Mutating a minibinder against thioredoxin

The target was thioredoxin from a Chloroflexota bacterium.

Target sequence: MAEVEYITKNDFETKVLGSELPVLVDFTAAWCGPCKMVSPLVEELAGDWEGKARVYKMDVDSNPNLPVQYGVMGIPALLLFVKGAVAARVAGFKPKKQLLKTFESHL

Starting minibinder: GYLVTLQFKHSKEVEQFIRDAARKHGIRYEIRVEENKDGHLSSVADLWVPSKRTLDAFFEDVREYFTANGLFANIPIEPQ

A model of the two together, with the target as the first chain:
């Protein structure tokens, strides 16, 4: 099983919007080259943030409407949800140091 | 000028849209299909864009089409 769970539009309200913890969502697709570079960093964050935030992936090809609702058209895109609202986001590949700088103040 | 490489899920229909949009804006292009290690196919367009003004206009057309059809690209195409 993959270490970072994939969610769908059907899980989103409960697992992301209804979460007691901050939730990072990695919007991704299997054909996407830069997404493969981001995936291991997202796995590291999931480990680093155990107990502090939840981390999920969503396949945009299987779930096209929800990412567009949040203004995602380019992937990879990482969005941090806090109490049901987007608190921060990163578009495209960024190194781990930049991801931590962007997201950790919201945890 | 700019070299922009746009990758999206493999689709002959979307490839044709990209050709038409590139021609509309005077952009030289080459399109190929790539397969990754896991067998997933993508379309890859290399675009030689002469100016930022042309790039912005081209991305406006791409953004409209991709939004209308639930499509995604490997780089940010959202308005800045």
């Amino acid at each position: 099983m993959a270490e970072v769970e994939y969610i769908t539009k059907n899980d989103f309200e409960t697992k992301v919007l209804g979460s007691e913890l901050p939730v990072l969502v990695d919007f991704t697709a299997a054909w996407c080259g830069p997404c493969k570079m981001v995936s291991p960093l997202v796995e590291e964050l999931a480990g680093d943030w155990e107990g502090k935030a939840r981390v999920y992936k969503m396949d945009v090809d299987s779930n096209p409407n929800l990412p567009v609702q949040y203004g995602v058209m380019g992937i990879p895109a990482l969005l941090l949800f806090v109490k049901g609202a987007v608190a921060a986001r990163v578009a495209g590949f960024k190194p781990k140091k930049q991801l931590l700088k962007t997201f950790e103040s919201h945890l | 000028g700019y070299l922009v490489t746009l990758q999206f899920k493999h689709s002959k229909e979307v490839e044709q849209f990209i050709r038409d949009a590139a021609r509309k804006h005077g952009i030289r292009y080459e399109i190929r299909v790539e397969e990754n290690k896991d067998g997933h196919l993508s379309s890859v367009a290399d675009l030689w864009v002469p100016s930022k003004r042309t790039l912005d206009a081209f991305f406006e057309d791409v953004r409209e089409y991709f939004t209308a059809n639930g499509l995604f690209a490997n780089i940010p195409i959202e308005p800045q």

All structures and effects on binding described here were computed, not measured.

Round 1 changed the binder's L to Y at position 41, in the third strand, and L to I at position 71, in a loop. The leucines had only grazed target W31 and M73, respectively. The pair was predicted to be strongly deleterious, so the starting design remained the template, the best design so far and the basis for further mutations. The new side chains were just as marginal, but binder R63 lost its packing against target M73. That alone hardly explained so large an effect.

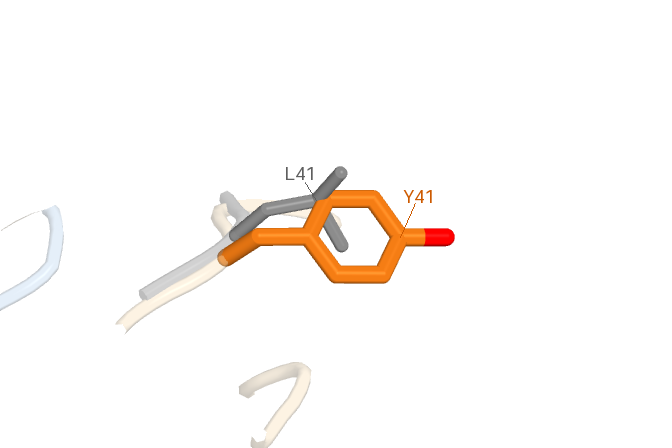
L to Y at position 41, with the old side chain gray and the new one orange; target residues, blue when present, were too distant to draw. Only one of the repeated predictions is pictured each time, with dashes for its possible hydrogen bonds; the discussion ignores those that don't recur across predictions.

Round 2 combined R to K at position 63, F to L at position 72 and E to R at position 78. Binder R63 and E78 had rested against target M73, and E78 had also hydrogen-bonded to the target backbone at M73 and G74. Binder F72 had reached from its loop into a hydrophobic patch formed by target V60, P64, P67, V68, V72, M73 and I75. The result was computed to be highly unfavorable. The variant could not be placed reliably on the target. Leucine may have been too small for the patch, though any of the three mutations could have contributed.

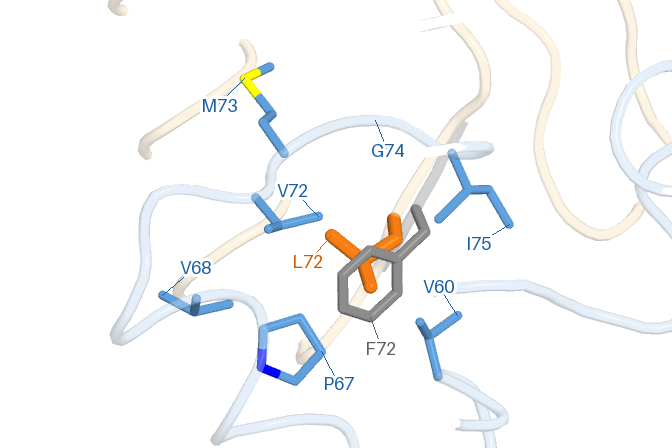
F to L at position 72, among target V60, P67, V68, V72, M73, G74 and I75.

In round 3, A to T at position 73 came with E to F at position 78. Binder A73 had formed backbone-to-backbone hydrogen bonds with target M73 and I75, while E78 had held target M73 and G74. These mutations were predicted to be harmful. Threonine kept the backbone bonds, and binder F66 gained packing against target M73, but F78 found no lasting partner. Phenylalanine cannot reproduce glutamate's hydrogen bonds, which may have accounted for part of the cost.

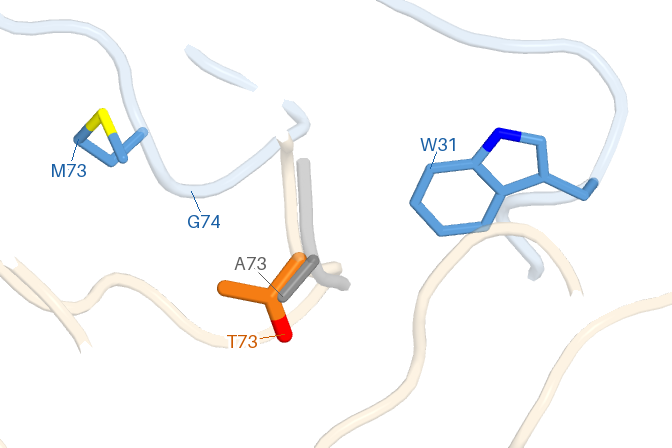
A to T at position 73, with target W31, M73 and G74.

Round 4 introduced N to R at position 69, at the end of the second helix, and G to L at position 70, in the following loop. Binder N69 had made no stable contact, and G70 had only brushed target P64. The pair was predicted to be beneficial, and both mutations entered the template. R69 still had no steady partner, whereas L70 lay against target P64 and V68. The likely gain was extra nonpolar cover for the patch already used by binder F72, although the leucine was never tested alone.

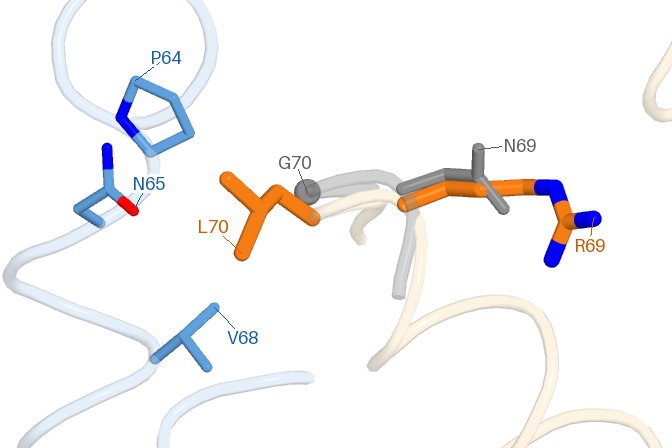
G to L at position 70 and N to R at position 69, with target P64, N65 and V68.

Round 5 tried K to W at position 9, in the first strand, and L to F at position 71. Binder K9 had leaned on target W31, and L71 had just reached target M73. This combination was computed to be very unfavorable. No dependable binding arrangement emerged, so there were no new contacts to interpret. The bulky rings may have crowded the interface or disturbed the binder's fold.

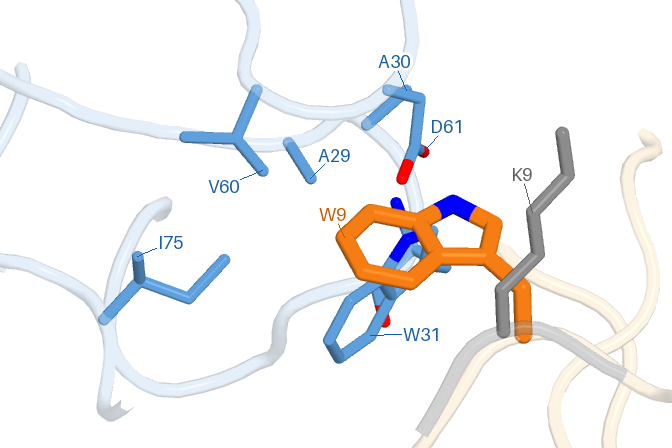
K to W at position 9, overlaid on the template's pose, with nearby target residues including A30, W31, V60 and D61.

Round 6 brought E to K at position 30, N to P at position 74 and P to D at position 76. Binder E30 had no regular target contact, while in the fourth strand N74 had touched target P34 and P76 had touched target A91. Together the mutations were predicted to be severely harmful. P74 contacted target W31, C32, P34 and I75, and binder F66 met target M73, but K30 and D76 engaged nothing consistently. Binder Q7 lost its hydrogen bond to target W31, S42 lost its packing there, and I77 left target M73. Proline's rigid backbone may have distorted the strand, so that local gains came with losses elsewhere.

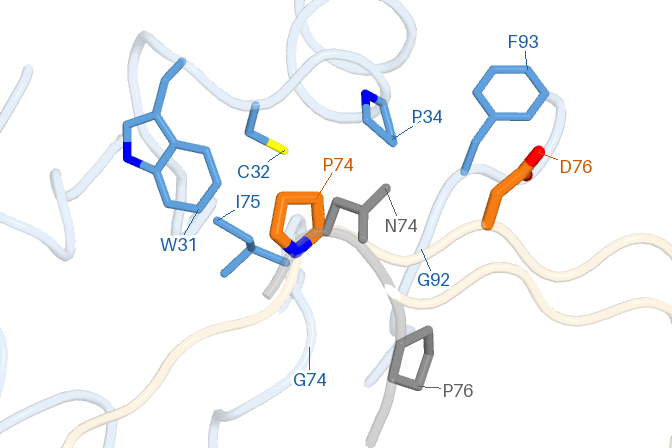
N to P at position 74 and P to D at position 76, with target residues including W31, C32, P34, I75 and F93.

The mutations of round 7 were D to E at position 38, H to Y at position 40 and N to A at position 74. Binder D38 had formed a salt bridge from its loop to target K36, H40 had sat against target A30 and W31, and N74 against target P34. The set was computed to be favorable and became part of the template. Y40 and A74 kept their predecessors' partners, while E38 only skimmed target K36. Binder F66 gained target M73, and binder I75 gained packing on target G74 and a backbone hydrogen bond with target I75. In exchange, binder F72, P76 and I77 lost contact with target I75, A91 and M73, respectively. A smaller residue at position 74 may have let the backbones pair more closely, and tyrosine may have suited the target's tryptophan, but their contributions could not be separated.

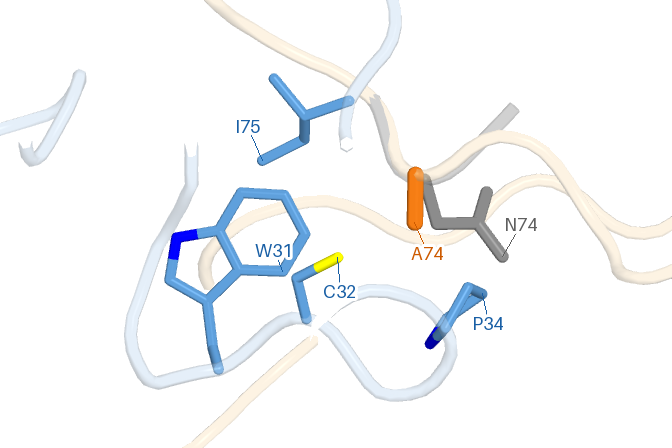
N to A at position 74, with target W31, C32, P34 and I75.

Round 8 changed E to R at position 38, F to Y at position 66 and A to G at position 74. Binder E38 had lightly touched target K36, F66 in the second helix had packed against target M73, and A74 against target P34. The variant was predicted to be strongly deleterious. It had no trustworthy placement on the target. Charge repulsion near target K36, a hydroxyl in a nonpolar contact and the loss of alanine's methyl group were all plausible causes.

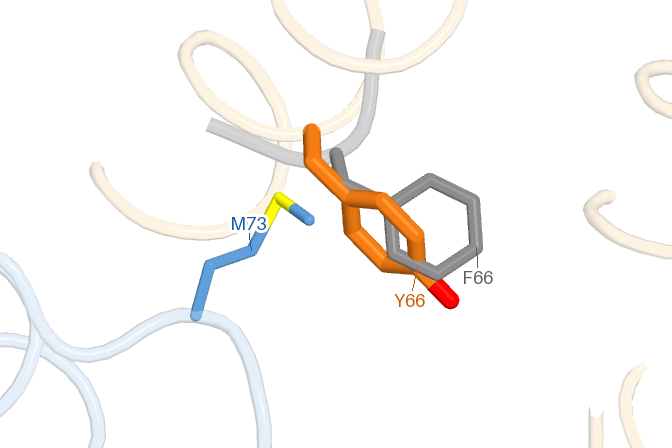
F to Y at position 66, overlaid on the template's pose, beside target M73.

Round 9 paired F to W at position 8, in the first strand, with E to R at position 64, in the second helix. Binder F8 had grazed target W31, and E64 had lacked a stable contact. The change was computed to be unfavorable. Neither new residue engaged the target any further, and binder A74 even gained a contact with target C32, so the contacts did not explain the decline.

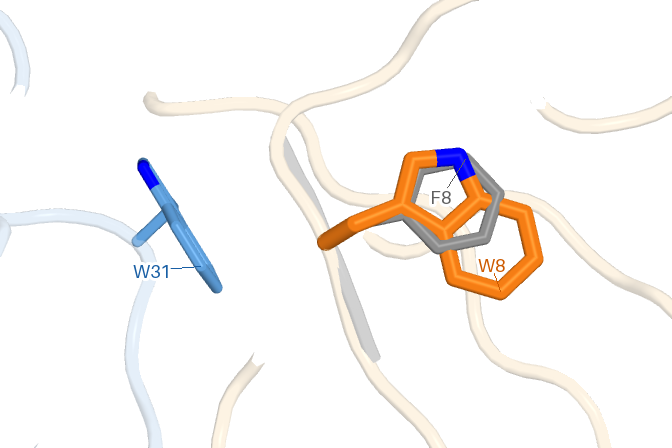
F to W at position 8, beside target W31.

Round 10 tested F to M at position 8 and A to L at position 73, altering the residue that brushed target W31 and the one whose backbone bonded to target M73 and I75. The pair was predicted to be neutral, and the template was kept. M8 remained peripheral, L73 preserved the bonds, and binder A74 again reached target C32. Position 73 probably tolerated leucine because those bonds needed only main-chain atoms.

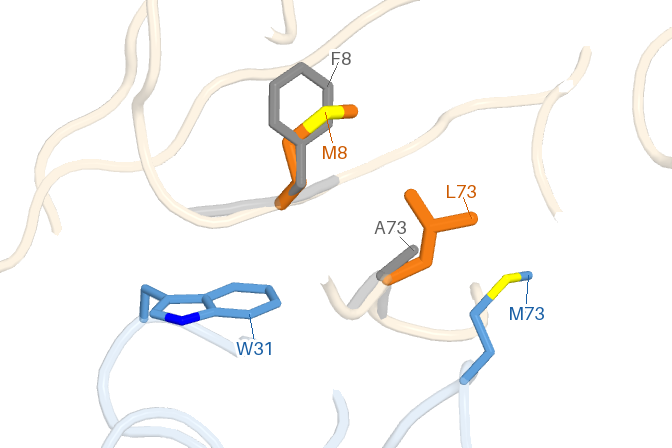
A to L at position 73 and F to M at position 8, with target W31 and M73.

Round 11 changed only Y to F at position 2, a first-strand site without a steady target contact. It was predicted to be harmless but was not retained. Phenylalanine was equally uninvolved, suggesting that the hydroxyl had mattered little.

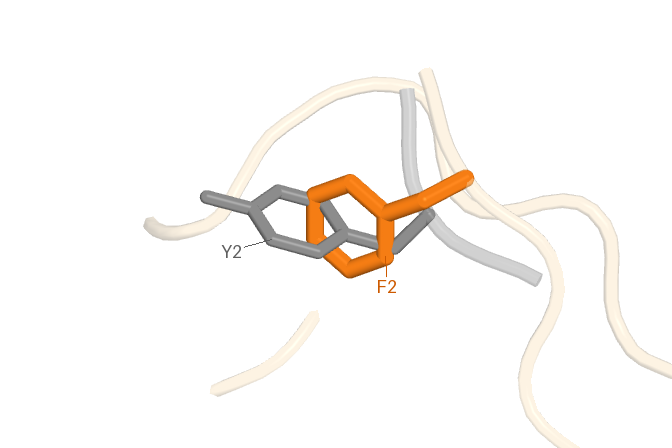
Y to F at position 2, with no target residue near enough to draw.

Round 12 made two mutations, K to L at position 9 and Y to V at position 40. Both original residues had packed against target W31, and Y40 against target A30 as well. The outcome was computed to be highly unfavorable. L9 still met W31, but V40 scarcely reached it and lost A30. Binder S42 also came away from W31, and binder I75 stopped packing on target I75. Valine was probably too short to replace the ring, although the leucine may have shared the blame.

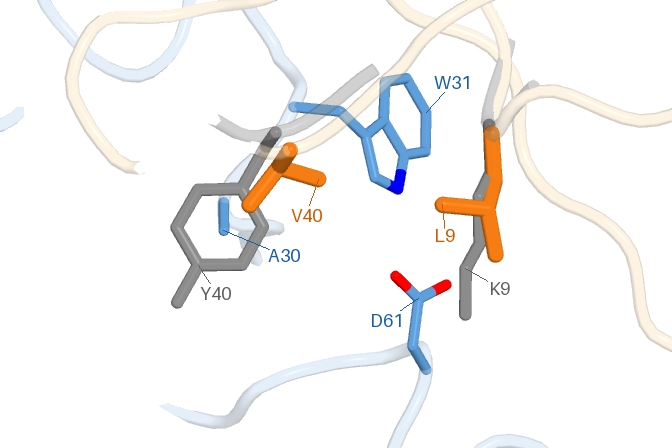
Y to V at position 40 and K to L at position 9, with target A30, W31 and D61.

Round 13 reversed a charge with K to E at position 37, a loop site with no persistent target contact. This was predicted to be neutral and left the template unchanged. Glutamate found no partner either, which likely explained the indifference to charge.

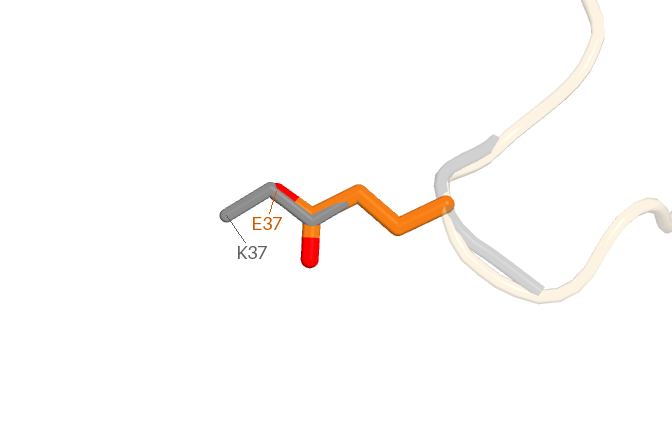
K to E at position 37, with no target residue within drawing range.

Round 14 took E to R at position 64 on its own, where the glutamate had held no steady contact. The mutation was predicted to be harmless and was not carried forward. Arginine likewise left the target alone. This suggested that the cost in round 9 had involved the tryptophan at binder position 8, alone or in combination.

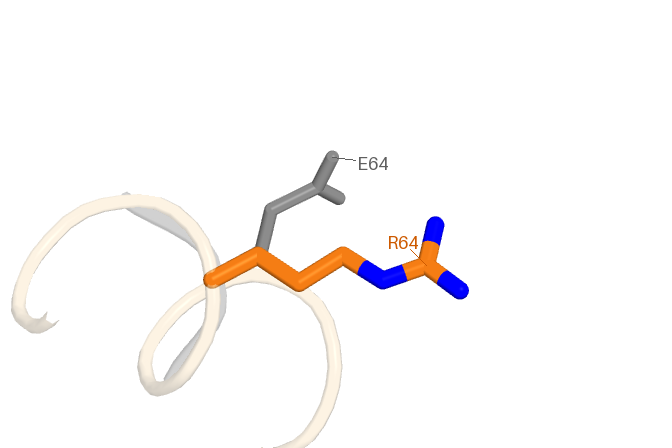
E to R at position 64, with no target residue close enough to show.

Round 15 joined S to Y at position 42, in the third strand, with F to L at position 72. Binder S42 had touched target W31, and F72 had contacted target V60, P64, P67, V68, V72 and M73. The mutations were predicted to be very harmful. As in round 2, which also put leucine at position 72, no reliable complex was obtained. The repetition pointed to a need for the aromatic ring, though tyrosine might also have crowded target W31.

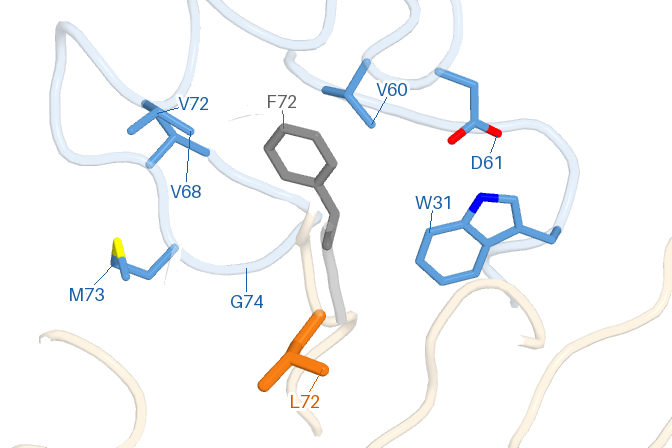
F to L at position 72, with target residues including V60, V68, V72 and M73.

Round 16 changed P to E at position 76, where the proline had by then no regular target contact. The mutation was predicted to be helpful and joined the template. E76 made no lasting contact itself. Binder Q7 gained packing against target C32 and F72 regained target I75, while binder I75 lost its contacts with target G74 and I75, including the backbone bond. Removing proline may have let the fourth strand settle differently, but these mixed shifts did not clearly explain the gain.

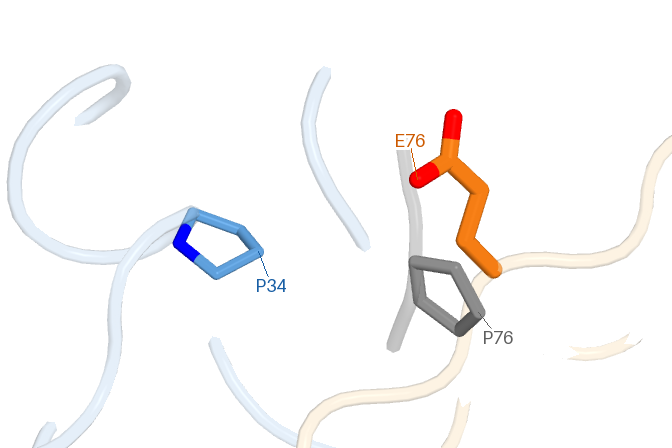
P to E at position 76, with target P34.

The best design carried the mutations of rounds 4, 7 and 16, giving E38, Y40, R69, L70, A74 and E76. It was computed to be far more favorable than the start, and its interface was predicted with confidence.

Final sequence: GYLVTLQFKHSKEVEQFIRDAARKHGIRYEIRVEENKEGYLSSVADLWVPSKRTLDAFFEDVREYFTARLLFAAIEIEPQ

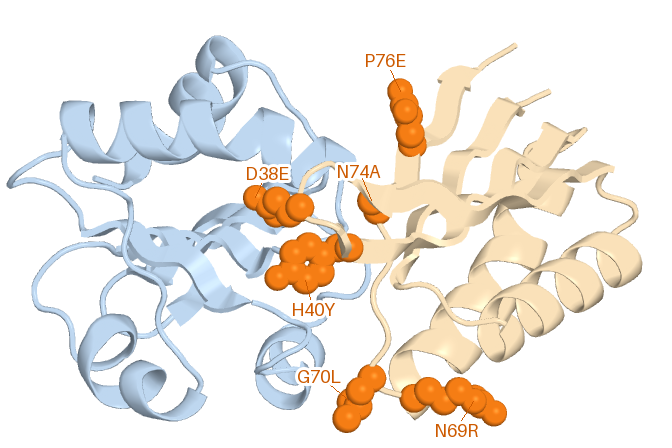
The final complex, with the target pale blue, the binder pale orange and the side chains that differ from the start as orange spheres.

Overall, the predictions favored a binder that covered two areas of this thioredoxin. At the hydrophobic patch around target P64, V68 and M73, they favored an aromatic F72 with a nonpolar L70 beside it, while binder V62, R63 and F66 packed against the methionine. Around target W31, they favored a ring at binder position 40, with K9 and a small S42 alongside. Binder Q7 and N36 supplied hydrogen bonds to the target backbone there, and an acidic residue at position 38 paired with target K36.

Between these areas, the favored designs bonded the backbone of binder position 73 to target M73 and I75 and set a small residue, finally alanine, at position 74 against target P34. Glutamate was preferred to proline at position 76, the only gain traced to a single mutation. The choices to avoid, all inferred from combined mutations, were smaller aliphatic residues at binder positions 40 and 72, tryptophan at 8 or 9, tyrosine at 41, 42 or 66, proline or glycine at 74, a positive charge at 38, and replacement of L71 or E78.